User: The target is ribosome maturation factor RimM from an unclassified Bacteroides.

Target sequence: MTREDCLLLGTISKTHGIRGELIIRIANPAIEPDENWESLFLQIDGILVPFFISSLHAPKADEWLVCFDDYDNKDSAQNLVGSPVWILRELIVAGEKEIYWDELTGYALINATTGRQGLIADFMDIPGNPVFEVTIAEDKVMVPAQDDLIEEIDQVNQRLIMRLPEGIM

Starting minibinder: SNLSLKEYFFILMPYARFIKKYIKKFQKLVAAGKAGSSEGKRILKIIILAIKSYLEIKPMAKEKQEEVIRNN

Backbone model:
Amino acid sequence: MTREDCLLLGTISKTHGIRGELIIRIANPAIEPDENWESLFLQIDGILVPFFISSLHAPKADEWLVCFDDYDNKDSAQNLVGSPVWILRELIVAGEKEIYWDELTGYALINATTGRQGLIADFMDIPGNPVFEVTIAEDKVMVPAQDDLIEEIDQVNQRLIMRLPEGIM
Amino acid sequence: SNLSLKEYFFILMPYARFIKKYIKKFQKLVAAGKAGSSEGKRILKIIILAIKSYLEIKPMAKEKQEEVIRNN
Repeated sequence: MTREDCLLLGTISKTHGIRGELIIRIANPAIEPDENWESLFLQIDGILVPFFISSLHAPKADEWLVCFDDYDNKDSAQNLVGSPVWILRELIVAGEKEIYWDELTGYALINATTGRQGLIADFMDIPGNPVFEVTIAEDKVMVPAQDDLIEEIDQVNQRLIMRLPEGIM
Repeated sequence: SNLSLKEYFFILMPYARFIKKYIKKFQKLVAAGKAGSSEGKRILKIIILAIKSYLEIKPMAKEKQEEVIRNN
């Protein structure tokens, strides 16, 4: 991994307790930890090295508590103090780049081109051609599940706004 | 860079473990028919990036080991 593949989270500032917890001083408090993250990268002599998370939580937006596998005591954890901490850009939930297509089942699909709308009844992960099954009145329509067609995902109102080619819906 | 022999192995072993973990995650997605999902594509990209890093670092570790042997 290079620094271009990753985003800087912050720096390990100190140990916490005797069981290997480390405090990360967070550089960008808009980033929230994700329970699905399995590793962070520590910068050691200019190389990003993966460290495996055994626990991670953020009691404050600017200070996270982390434990890494095999670093379960103060002495071993102390060796990591001062290291910059990075996360893979592919794991950052920044909205528009990470879409959980199967979780959009039950959303209203709104075609911004025509103003037509339907209900997303299913998502089918067809290799090379993922599609939504959309119910419009008594009909079923297959809509390409492609991120470049998405204008907006409104999670509060459960609406997916897309700009679809003429003739789909 | 002039990393010690211990530091080269300290770096290579975590990369090998990381690659194995992400291959297992991808295999689970294949079994679930989700290899082509957004998650499957993301995991595959992560695996490729990690393998590229491992292959770049591995020759450096071998070269450092040979240097240590010559000097002892």

Model: All structures and binding effects here are computed, and none has been tested experimentally.

User: Binder R42 rests against target E90. What does R42Y do?

Model: Predicted affinity decreases sharply. The variant cannot be placed reliably, so its contacts are unknown. A flexible, positive side chain may suit this acidic neighbor better than a rigid ring.

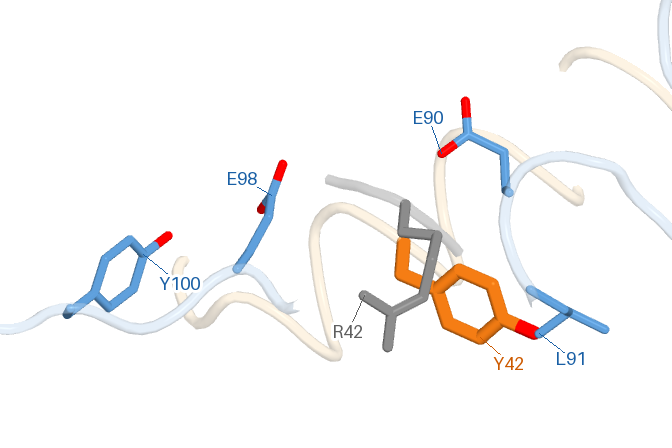
R42Y near target E90, L91, E98 and Y100, with the old side chain gray, the new one orange and target residues blue. These views use one predicted model apiece and draw its polar contacts as dashes; the discussion ignores those that don't recur across predictions.

User: What about A16S, at a first-helix position without lasting target contact?

Model: It ranks about level with the baseline, which remains the starting design. Serine does not engage the target either, probably explaining the indifference.

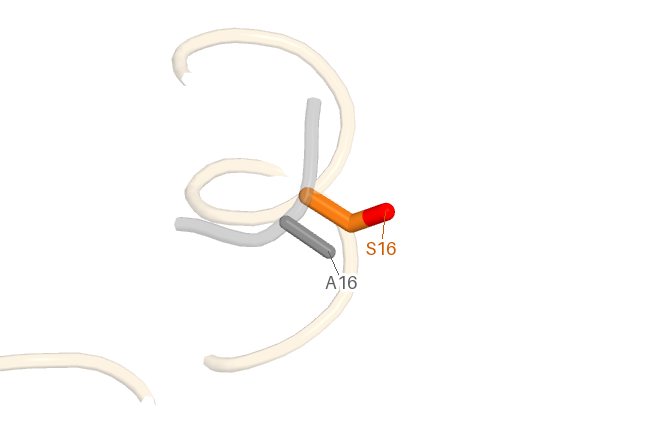
A16S, with no target residue close enough to draw.

User: Binder F18 sits among target M1, S39, F41, P50 and F52, while R42 meets target E90. How does F18A+R42L fare?

Model: It ranks far lower, with no trustworthy binding arrangement. Alanine could leave a hydrophobic gap and leucine removes a charge, but this round cannot separate their effects.

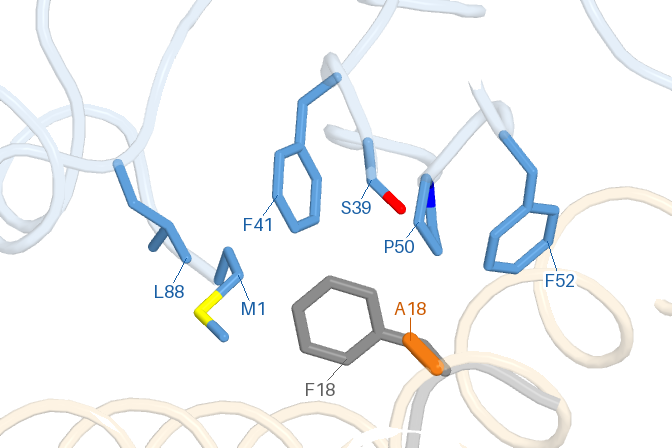
F18A laid onto the earlier pose, beside target M1, S39, F41, P50 and F52.

User: Binder Y15 hydrogen-bonds to the backbones of target M1 and L48 and touches F41, L48 and P50. Binder K25 forms a salt bridge with target E38. What happens with Y15F+K25E?

Model: Computed binding goes down steeply, and the binder's placement is uncertain. Losing the hydroxyl, putting a negative charge near target E38, or both could be responsible.

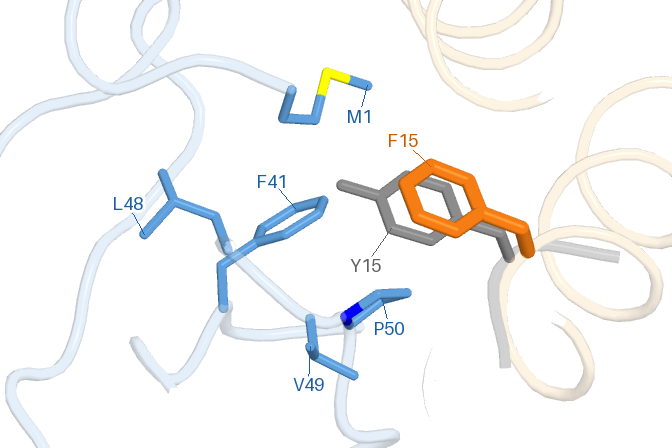
Y15F laid onto the earlier pose, beside target M1, F41, L48, V49 and P50.

User: On the second helix, binder L49 lies against target M1 and D5. What does L49Y change?

Model: The modelled interaction gets weaker. Tyrosine touches the same two residues, so the contacts do not explain the decline, though its bulkier ring may fit less comfortably.

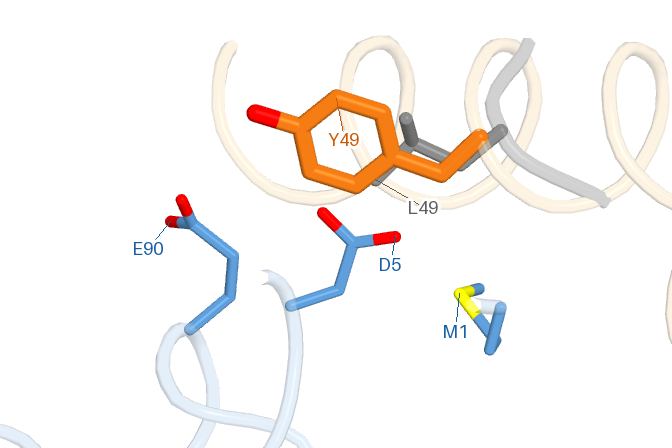
L49Y beside target M1, D5 and E90.

User: Binder K45 makes a salt bridge with target E90. How about K45I?

Model: Predicted affinity is essentially unchanged. Isoleucine still leans on target E90 without pairing charges, suggesting that this salt bridge contributes little. The baseline keeps lysine.

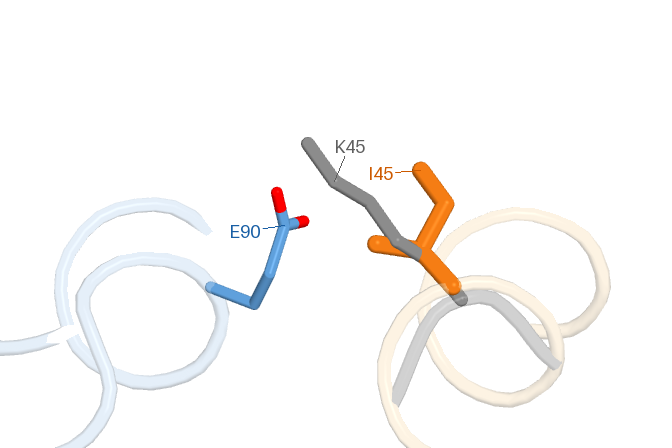
K45I beside target E90.

User: Binder K58, further along the second helix, has no consistent target partner. What comes of K58L?

Model: It ranks higher and becomes the baseline. Leucine has no consistent partner either, so the contacts offer no explanation. It might stabilize the binder's own fold.

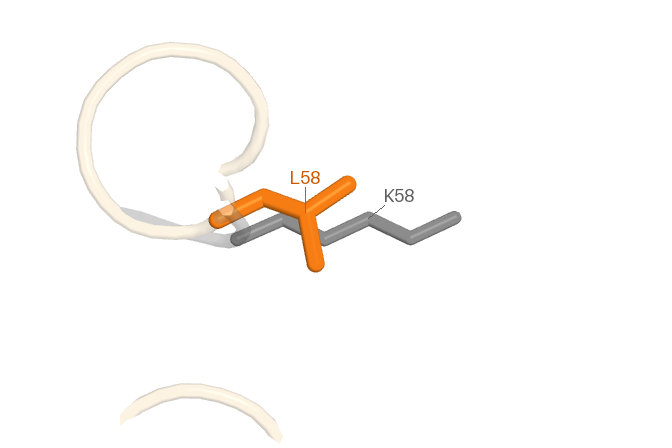
K58L, with no target residue within drawing range.

User: Binder Y15 hydrogen-bonds to the target backbone at M1 and L48, and binder S53 does so at M1. What follows from Y15F+S53Y?

Model: The pair is expected to hurt considerably. F15 still touches target F41, L48 and P50 but forms neither bond. Y53 contacts target M1 and I47 and bonds to the L48 backbone instead. Binder I46 gains target L91, while binder F10 loses target F51 and binder L49 loses target M1. Disturbed bonding around the target's N-terminus is a plausible cause, without singling out either replacement.

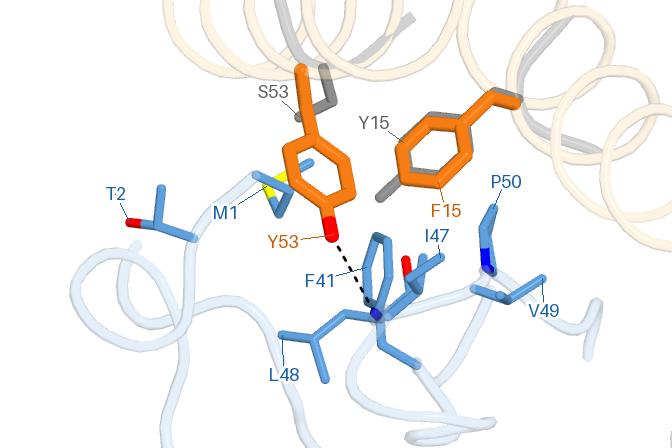
Y15F+S53Y near target M1, F41, I47, L48 and P50, with the old binder laid onto the new pose.

User: What if F18R puts arginine where the binder's ring meets target M1, S39, F41, P50 and F52?

Model: The modelled interaction gets much weaker. The binder adopts a different pose, with R18 hydrogen-bonding to target Y71 and the original contacts at that position gone. This largely nonpolar patch probably accommodates a charge poorly.

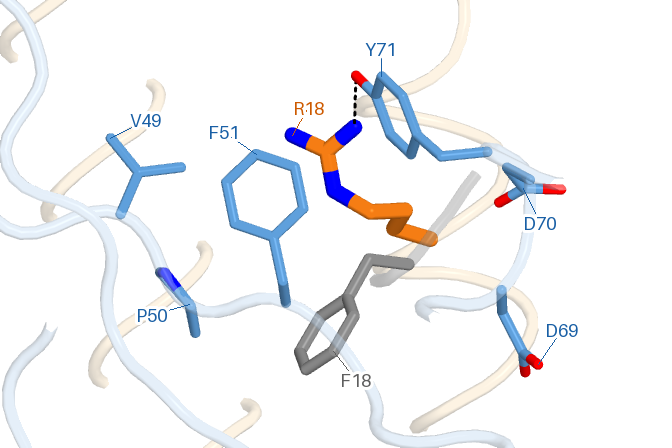
F18R near target P50, F51, D69, D70 and Y71, with the old binder laid onto the new pose.

User: Binder L3, in the opening loop, touches target D45, and F18 fills that nonpolar patch. How does L3Q+F18V compare?

Model: Predicted affinity decreases greatly. Q3 lets go of the target, and V18 retains only target P50 and F52. Binder Y15 now rests on target M1, and binder K21 and Y22 reach target E38. However, binder P14 loses target V49, Y15 loses its packing against target L48, and R17 loses its salt bridge to target D70. Valine is short and a poor helix former, which may matter, although L3Q could share the blame.

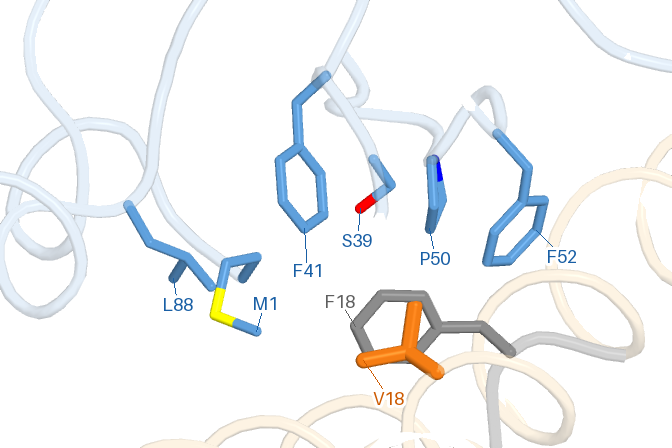
F18V among target M1, S39, F41, P50 and F52.

User: And Y15F alone, at the tyrosine that bonds to the backbones of target M1 and L48?

Model: Computed binding goes down. The ring sits against target M1, L48, V49 and P50, but both hydrogen bonds disappear, suggesting that nonpolar contact cannot substitute for them. Y15F+S53Y falls further from the same baseline, so S53Y probably adds a cost in that pair.

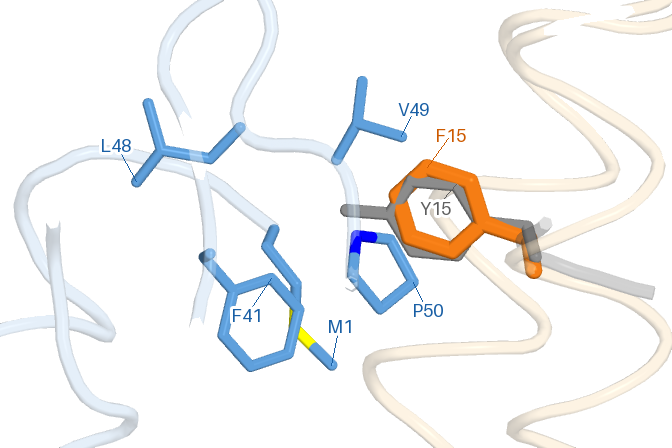
Y15F beside target M1, F41, L48, V49 and P50.

User: In this baseline, binder R42 touches target E90 and hydrogen-bonds to its backbone. What does R42K do?

Model: The ranking hardly moves, and arginine stays. Lysine only grazes target E90, so the hydrogen bond seems dispensable. Set against R42Y, this suggests that positive charge or flexibility matters more than close contact.

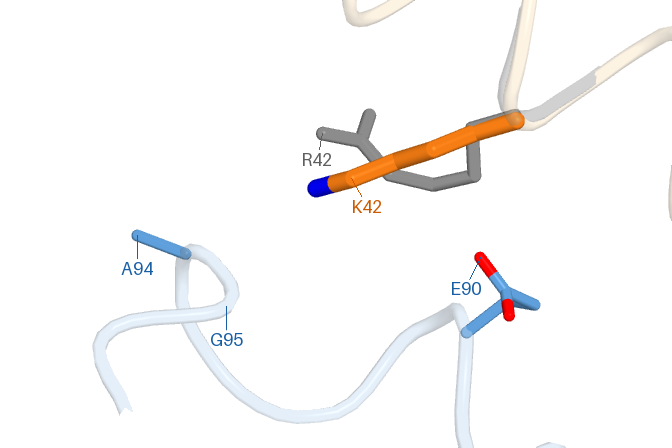
R42K near target E90, A94 and G95.

User: Returning to binder L49, against target M1 and D5, what about L49F?

Model: It ranks much lower. Phenylalanine meets target T2, D5, F41 and L88 but leaves M1. Binder Y15 loses its bond to target M1, binder F18 also parts from M1, and binder F10 loses target F51. The ring may dislodge the target's N-terminus. Together with L49Y, this points to a site better suited to leucine than to aromatics.

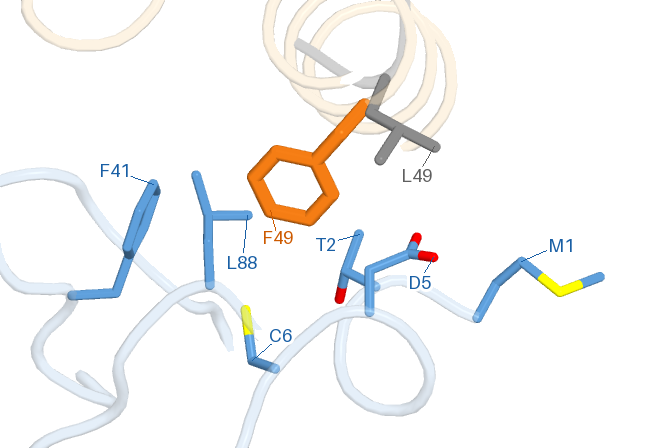
L49F among target M1, T2, D5, F41 and L88.

User: In the first helix, binder K6 has no stable target contact, while P14 lies on target V49 and P50. What is the effect of K6Q+P14Q?

Model: Predicted affinity increases substantially, and both replacements join K58L in the baseline. Q14 keeps proline's contacts and adds a hydrogen bond to the backbone of target P50, while Q6 remains unengaged. Binder S1 and the backbone of N2 now hydrogen-bond to target D45, and binder E7 no longer sits near that like charge. The new bonds, perhaps with a more regular helix once proline is gone, could explain the gain, but neither replacement is examined alone.

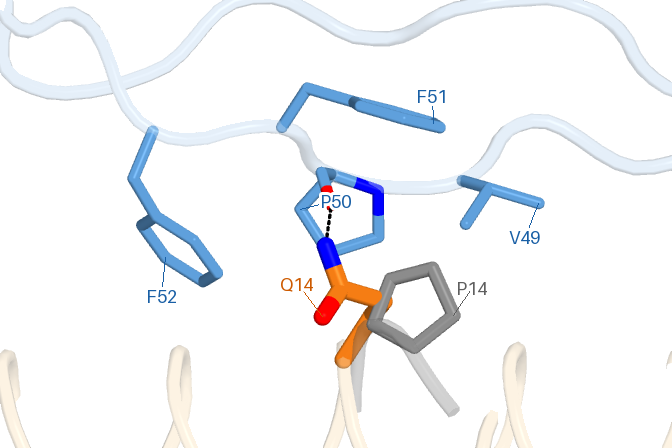
P14Q beside target V49, P50, F51 and F52.

User: Binder F18 still contacts target M1, S39, F41, P50 and F52, and binder E39 has no regular partner. How does F18L+E39K turn out?

Model: Computed binding stays about the same, so neither is kept. L18 holds target F41, P50 and F52, while K39 just brushes target Y100 and E103. Binder Y15 gains packing against target M1, and target E38 gains a salt bridge from binder K21 and contact from binder Y22. Leucine may cover enough of the patch, reaching target F41 where valine does not, although E39K could be masking a loss.

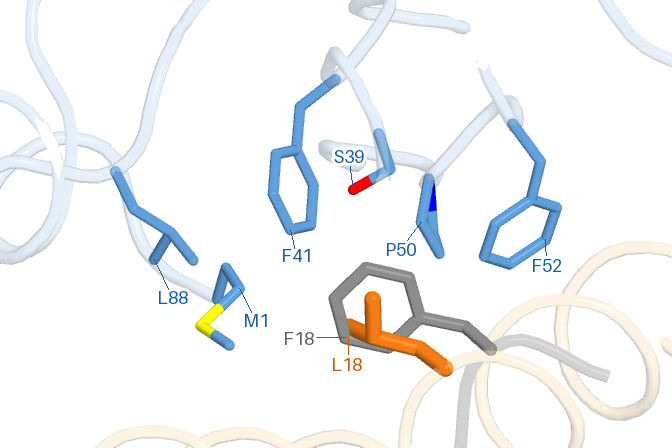
F18L among target M1, S39, F41, P50 and F52.

User: Which design comes out best overall?

Model: The one carrying K6Q+P14Q+K58L, which ranks far higher than the start and has a confidently predicted interface.

Final sequence: SNLSLQEYFFILMQYARFIKKYIKKFQKLVAAGKAGSSEGKRILKIIILAIKSYLEILPMAKEKQEEVIRNN

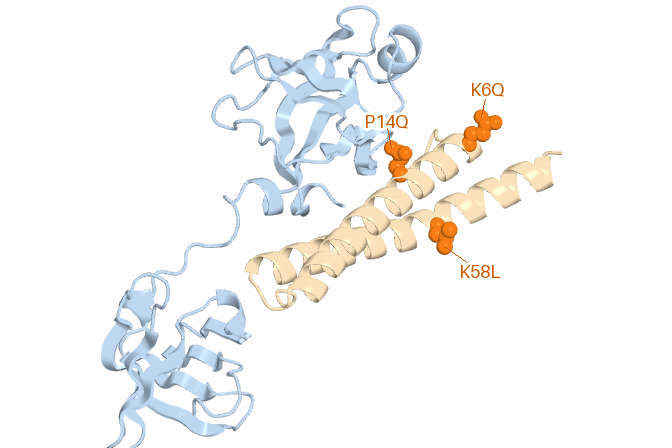
The final complex, with the target pale blue, the binder pale orange and the side chains changed by K6Q+P14Q+K58L as orange spheres.

User: What does this target want from a binder?

Model: The predictions favor nonpolar coverage of the target's strands around F41 and I47 to F52, supported by hydrogen bonds to its backbone. On the binder's first helix, that means hydrophobic F10 and I11, Y15 with its hydroxyl, and phenylalanine or possibly leucine at 18. Q14 adds another backbone bond and is favored together with Q6. On the second helix, the predictions favor leucine at 49 and probably a small serine at 53, both beside target M1, plus leucine at 58, outside the interface.

Around this core, binder R17 pairs with target D69 and D70, and binder K25 with target E38, though neither contribution is isolated. Near target E90, binder position 42 accepts arginine or lysine, while the charge at 45 appears optional. The binder changes expected to hurt are aromatics at 49, tyrosine at 42, loss of the hydroxyl at 15, and arginine or probably a small side chain at 18.